Mutating a nanobody against a halobacterial thioredoxin

The target is thioredoxin from Halobacteria: MTVRLLDFHADWCGPCKTQDPILEELQEELGDAFELQKIDVDEQQDVANQYQVRSLPTLIVESDDGVVDRFVGVTQKEDLEDAISQAAAAA

The starting nanobody, numbered sequentially like the target: EVQLVESGGGLVQAGGSLRLFCAASGFDFQTYFVAWLRQAPGKRREWVALIDKDRLSKYADSVKDRFTISRDNAKNTVSLQMNSLKPEDTAIYFCARKRADLAILWGQGTQVTVSS

Backbone model:
């Protein structure tokens, strides 16, 4: 069972830089519970289009069964923890 | 429905001028910073110009003194006047909205092509 956190970002995205330390802290605390995948929307435009990303940062919690949660804007660690736990329990 | 719709792009010779427009709807336009980004073929998007809610503007060094951003809060529009255009200004130009800790959202873009 694999839970993934997709982090859509870009170099020109200031709020993404605010999100980065939150993701680092999340990984330190729950790193075994999910796989972090960082997706640069300018390098992986097909992936960004597949998930219909038009705002940054966008964070998607996903399991093998599909998208579990979607967050637009800087998202706090506690909300991401809840979504990852929910995705792991549903799996 | 939040929308940003860019227009005014086209083909122009080097040294020429072009004016881009961005029509905004579905949000409280006057409380947001509005920006222009551009993406040259095969490159990452980069900031071009930014205008805040008080009409203070900032520019990338590469366009400073050639481009002017302005906003009309009554019409919910932002424009980008581009003078002394160079082939390296060729890109898709995107209008984007920004507010501090909120997500950055962009439109579909308008193509600007500067021929030598």
């Amino acid at each position: 069972m694999t839970v993934r956190l997709l982090d859509f970002h870009a170099d020109w995205c200031g709020p993404c830089k605010t999100q980065d330390p939150i993701l680092e802290e999340l990984q330190e605390e729950l790193g075994d519970a999910f796989e972090l995948q960082k997706i640069d929307v300018d390098e992986q435009q097909d992936v960004a289009n597949q998930y219909q990303v038009r705002s940054l940062p966008t964070l998607i919690v996903e399991s093998d069964d599909g998208v579990v949660d979607r967050f637009v804007g800087v998202t706090q660690k506690e909300d991401l923890e809840d979504a990852i736990s929910q995705a792991a329990a549903a799996a | 429905e939040v929308q940003l719709v860019e227009s005014g792009g086209g083909l122009v010779q080097a040294g020429g001028s072009l004016r881009l427009f961005c029509a905004a709807s579905g949000f409280d336009f006057q409380t947001y910073f509005v920006a222009w980004l551009r993406q040259a073929p095969g490159k990452r998007r980069e900031w071009v110009a930014l205008i805040d809610k008080d009409r203070l503007s900032k520019y990338a060094d590469s366009v400073k003194d050639r481009f002017t951003i302005s906003r009309d809060n009554a019409k919910n529009t932002v424009s980008l006047q581009m003078n002394s255009l160079k082939p390296e200004d060729t890109a898709i130009y995107f209008c984007a909205r920004k507010r501090a800790d909120l997500a950055i959202l962009w439109g579909q873009g308008t193509q600007v092509t500067v021929s030598s």

All structures and binding outcomes here are computed, not measured.

The first step makes A103S, I104V and L105I in the nanobody's CDR3 loop. A103 rests on the target's V72, and L105 grazes its R54 and S55. I104 packs against target W12, C13 and P15 and forms a backbone hydrogen bond with L56. The prediction comes out about level, so the starting design remains the baseline. V104 loses C13 but keeps the other contacts, S103 touches the target only lightly, and I105 packs on S55. Nanobody L102 gains a backbone bond to target V74, perhaps offsetting packing lost in the framework.

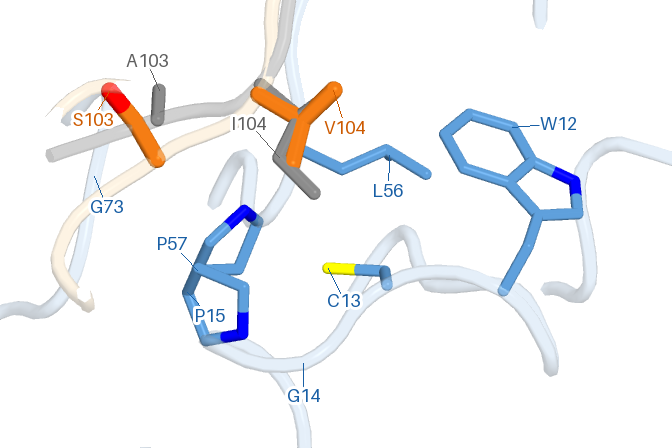
I104V and A103S near target W12, P15 and L56, with old side chains gray, new ones orange and target residues blue. These views use one predicted model apiece and draw its polar contacts as dashes; only those that persist from model to model count as bonds in the text.

Next come L102N, I104T and L105F, replacing a leucine that brushes target P15, the packed isoleucine and the leucine beside target R54 and S55. By the model, this variant is far less likely to bind. It has no reliable placement on the target. Threonine resembles valine but brings a hydroxyl into a hydrophobic contact, a possible cause that the accompanying mutations leave unproven.

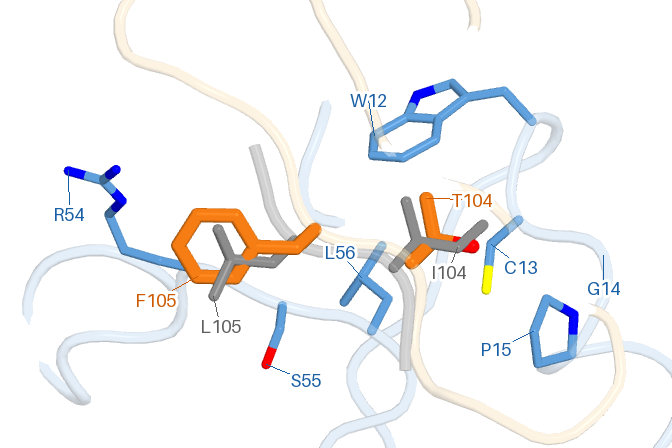
I104T and L105F near target W12, P15, R54 and S55.

I104F alone changes the residue lying against target W12, C13 and P15. It falls far behind in the prediction, with no dependable binding arrangement. A rigid aromatic ring is probably too bulky here.

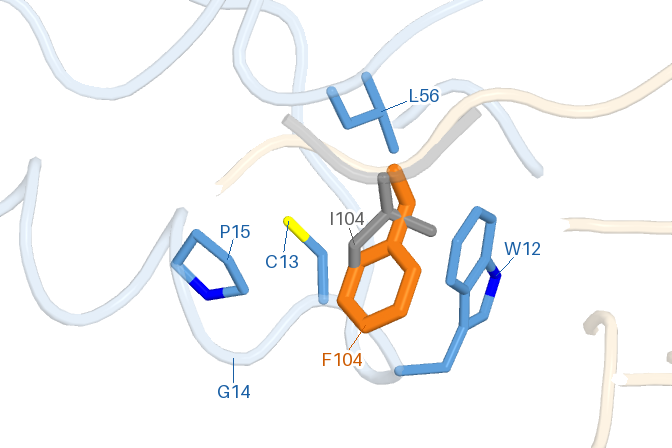
I104F beside target W12, C13 and P15.

I104L exchanges the same isoleucine for its isomer. The model rates it less likely to bind and cannot place it confidently. Size and hydrophobicity are essentially unchanged, so shape probably matters: isoleucine and valine branch at the beta carbon, and leucine one carbon farther out.

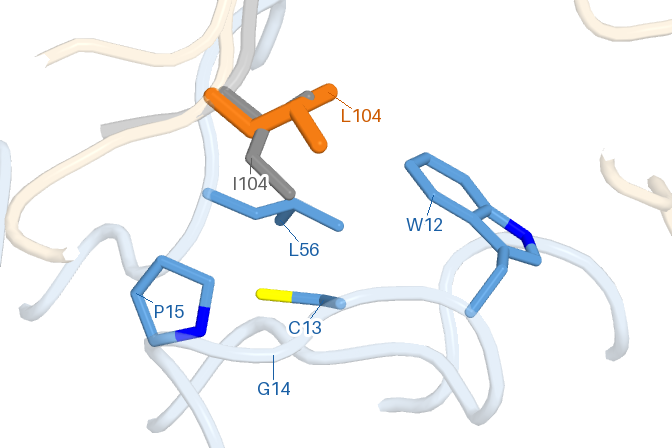
I104L beside target W12, C13, P15 and L56.

D101A, L102P and I104Y alter light contacts with target V74 and P15, along with the packing at 104. The trio comes out far behind in the prediction, and its position is uncertain. Tyrosine may crowd the site as phenylalanine seems to, while proline could distort the loop.

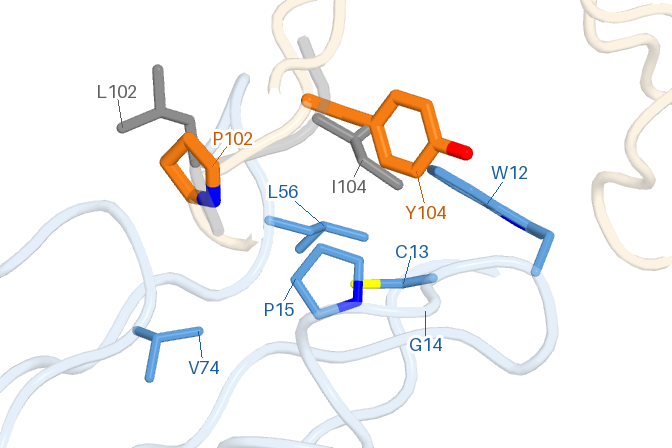
I104Y and L102P near target W12, P15 and V74.

D101Y and I104D replace the aspartate grazing target V74 and the isoleucine against target W12, C13 and P15. Binding is far less likely, by the model, and no convincing complex emerges. Burying a charge at 104 would be costly, though the mutations are not separated.

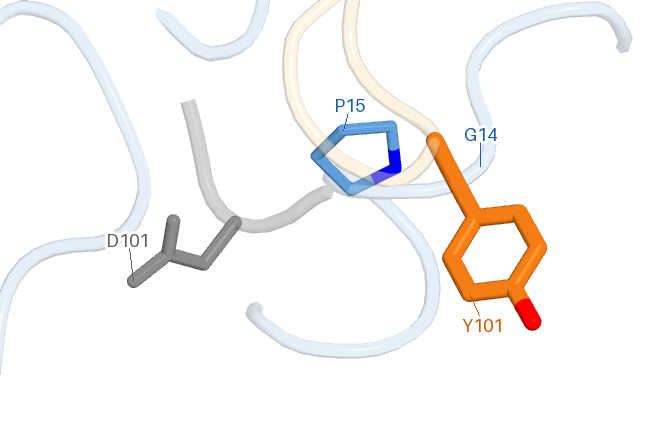
D101Y, laid onto the baseline's pose, near target G14 and P15.

The next step combines V34M in CDR1 with L102R and L105Y. V34 has no steady target contact, L102 skims target P15, and L105 skims R54 and S55. This design comes out ahead in the prediction and becomes the baseline, carrying all three mutations. Y105 now packs on target R54 and S55, while R102 still only brushes P15 and M34 makes no lasting contact. Tyrosine's broad ring may cover this polar surface better, but the credit belongs to the set.

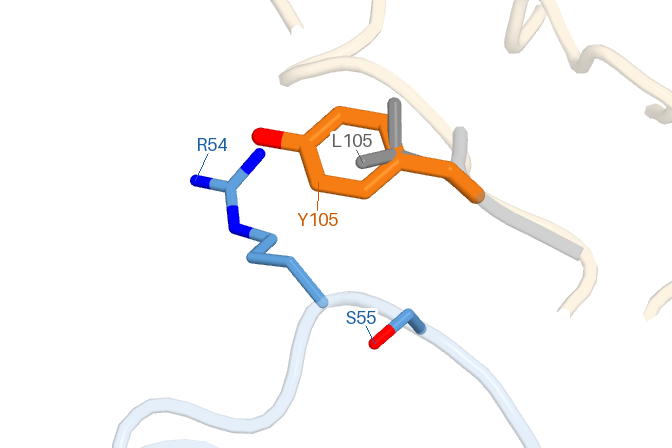
L105Y beside target R54 and S55.

A103S, I104S and Y105G change an alanine lightly touching target S55 to P57, V72 and G73, the packed isoleucine, and the tyrosine on target R54 and S55. The prediction puts the variant far behind, without a trustworthy pose. Such small side chains probably leave too little packing surface.

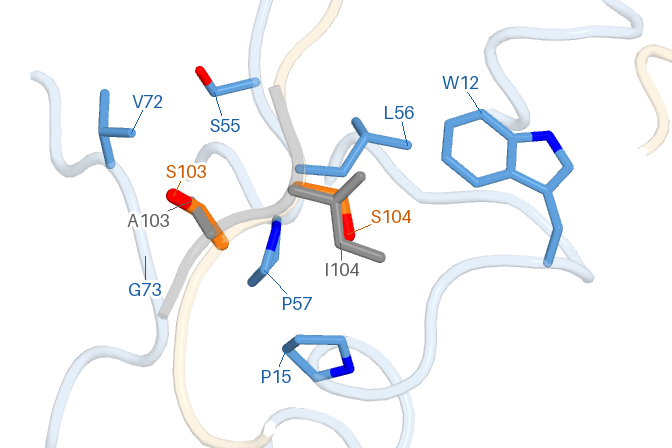
I104S and A103S near target W12, P15, L56 and V72.

K98L and D101G replace CDR3 residues that have no steady target contact in this baseline. The pair is more likely to bind, by the model, and both are kept. Neither new residue makes a steady contact either. Y105 trades target R54 for V72, and I104 loses its packing on target W12. These shifts do not explain the gain, which may come from the loop's shape.

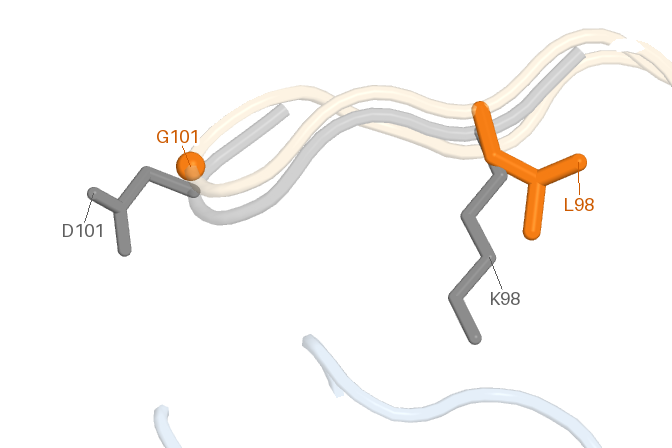
D101G and K98L, with no target residue close enough to draw.

I104V and Y105W follow, where isoleucine packs on target C13 and P15 and tyrosine on S55 and V72. The result is far behind in the prediction. Yet V104 keeps its predecessor's contacts and adds target W12 and a backbone bond to S55, and nanobody R102 bonds with target V74. W105 keeps S55 but loses V72. The contacts alone do not account for so large a drop.

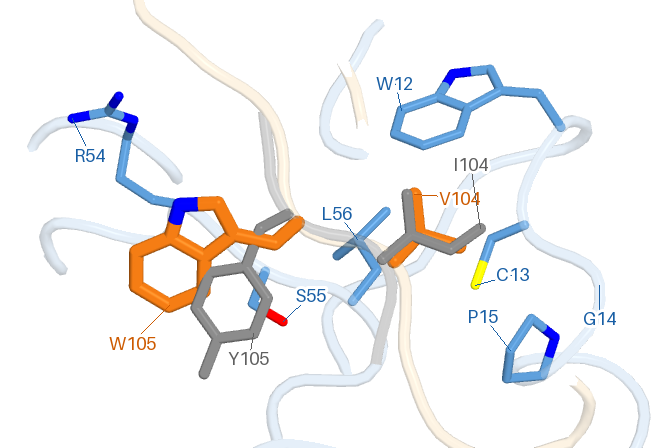
I104V and Y105W near target W12, P15, R54 and S55.

I104V and Y105R replace the same two residues. The model finds this variant about as likely to bind as the baseline, which stays. V104 packs on target W12 and P15, R105 lies on S55, and R102 again bonds with V74. Only position 105 differs from the previous step, so tryptophan is the likely problem there, perhaps because it adapts less readily than flexible arginine.

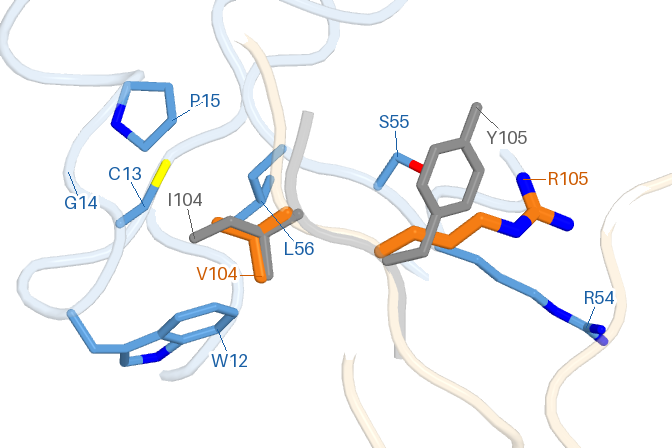
I104V and Y105R near target W12, P15, R54 and S55.

R102M, I104R and Y105N change the residues meeting target P15, C13, S55 and V72. They land far behind in the prediction, with no credible placement. A long, charged arginine at 104 is the natural suspect, although it is not tested alone.

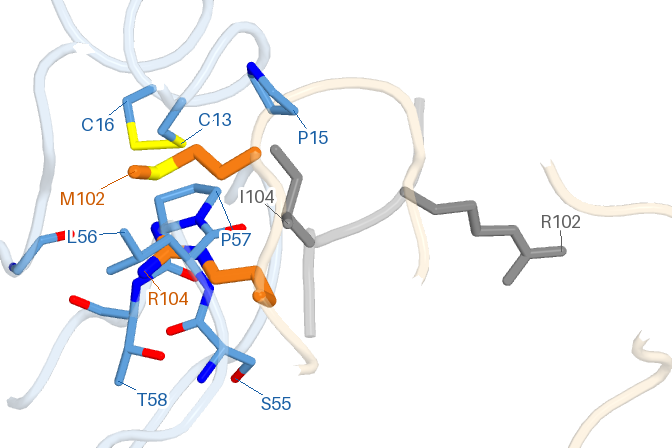
I104R and R102M, laid onto the baseline's pose, near target C13, P15 and L56.

A103I enlarges the alanine resting on target V72. By the model, it is less likely to bind. I103 packs on target S55, V72 and G73, so wider contact does not ensure a better prediction. The larger side chain may strain the loop against this shallow surface.

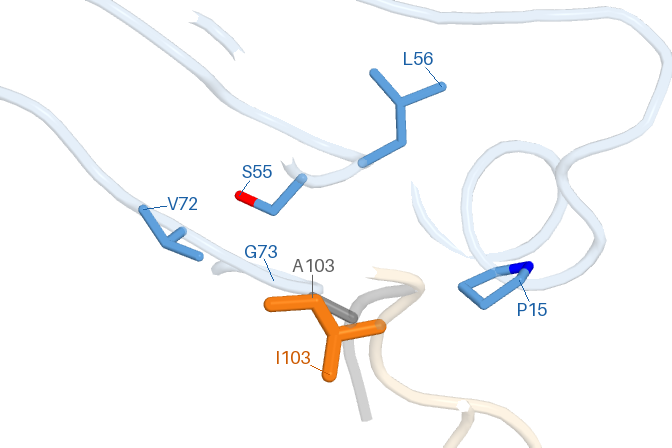
A103I beside target S55, V72 and G73.

R102F and A103I together replace the arginine brushing target P15 and the alanine on V72. This pair also comes out behind in the prediction. F102 only skims the target around P15 and V74, I103 packs on V72 and G73, and nanobody Y105 leaves V72 for R54. The ring apparently cannot make up for isoleucine at 103.

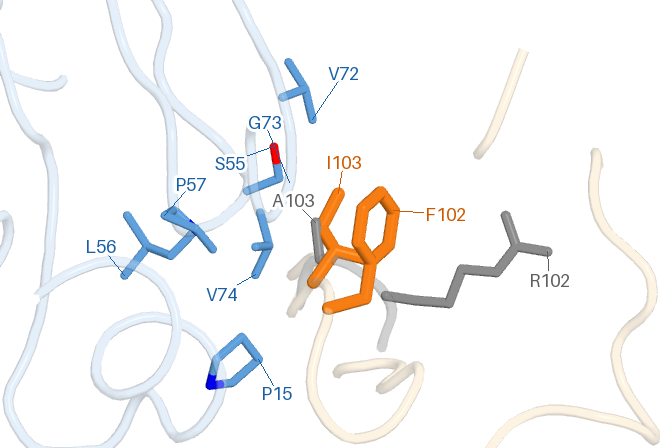
A103I and R102F near target P15, V72, G73 and V74.

I104L and Y105G alter the packing on target C13 and P15 and on S55 and V72. The model makes binding far less likely and finds no firm arrangement. Leucine is already unfavorable alone, and removing the tyrosine ring probably adds to the cost.

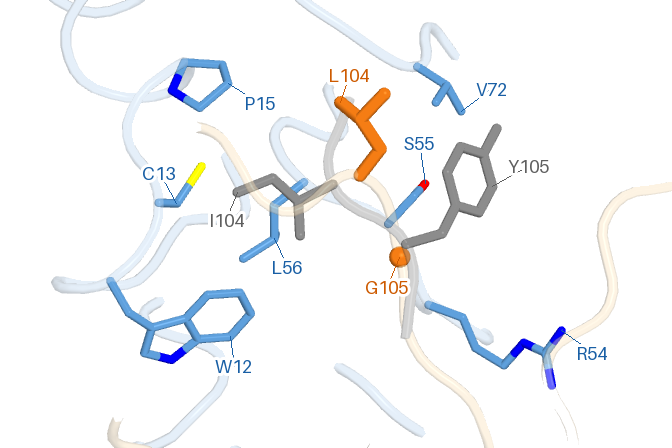
I104L and Y105G, laid onto the baseline's pose, near target C13, P15, S55 and V72.

R99D reverses the charge of a CDR3 residue with no steady target contact. It comes out far ahead in the prediction and joins the baseline. D99 makes no steady contact itself, but R102 gains a backbone bond to target V74 and I104 regains W12. Both features also occur in lower-ranked variants, so they cannot fully explain the gain. Aspartate may help the loop hold a suitable shape.

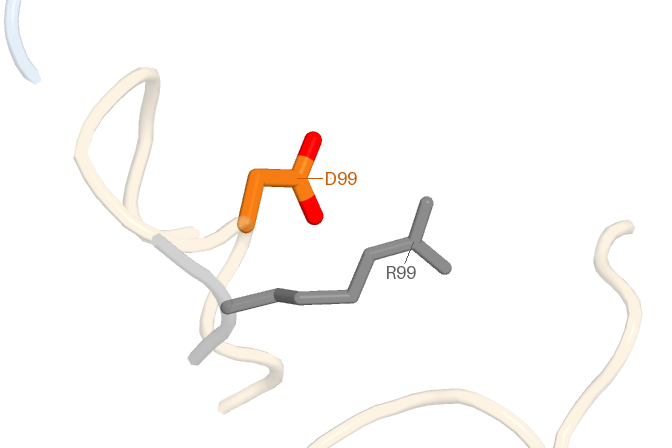
R99D, with no target residue close enough to draw.

R102Y, I104V and Y105N replace an arginine now hydrogen-bonded to the backbone of target V72 and V74, the isoleucine on W12, C13 and P15, and the tyrosine on S55 and V72. The variant is far less likely to bind, by the model. Y102 keeps those bonds and adds packing on target G73 and V74, V104 loses C13, and N105 hydrogen-bonds to S55 in place of packing. Lost packing at 105 may contribute, but no mutation is isolated.

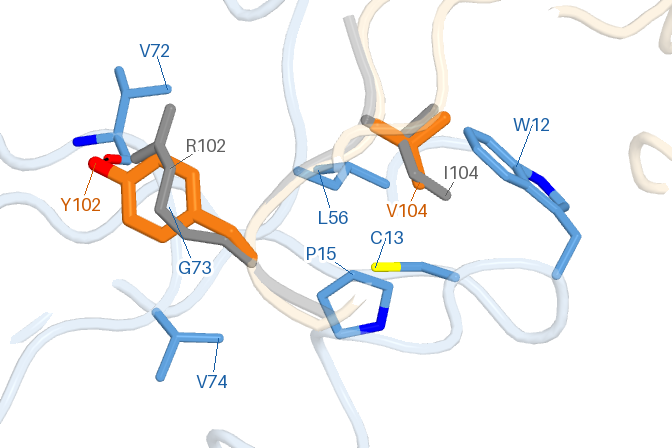
I104V and R102Y near target W12, P15, V72 and V74.

The best design carries V34M, K98L, R99D, D101G, L102R and L105Y. It has a confidently modelled interface and is far ahead of the start in the prediction: EVQLVESGGGLVQAGGSLRLFCAASGFDFQTYFMAWLRQAPGKRREWVALIDKDRLSKYADSVKDRFTISRDNAKNTVSLQMNSLKPEDTAIYFCARLDAGRAIYWGQGTQVTVSS

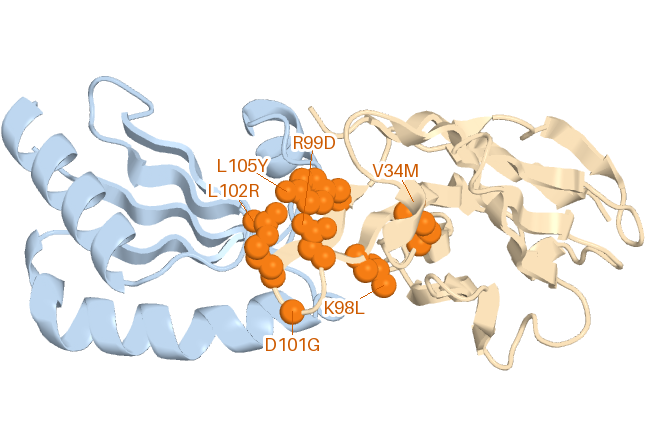
The whole complex, with the target pale blue, the nanobody pale orange and side chains that differ from the start as orange spheres.

The predictions favor a binder that surrounds the target's W12 with hydrophobic groups, here L37, W47, I104 and W106. Nanobody R44 forms salt bridges with target D11, D40 and E43, and R45 with D42, suggesting that this acidic patch suits positive side chains. Backbone bonds join nanobody R102, I104 and W106 to target V74, L56 and R54, respectively. The framework residues are never mutated, so their importance is inferred from contacts.

In CDR3, the model favors a compact, beta-branched hydrophobic residue at 104: isoleucine, or valine with suitable neighbors. Every variant with leucine or an aromatic, polar or charged residue there loses its reliable pose. Position 103 is best kept small. Tyrosine suits 105, with arginine tolerated alongside V104, while variants carrying tryptophan, glycine or asparagine there fall far behind. Away from the contact surface, the predictions favor L98 with G101 and, most clearly, aspartate at 99.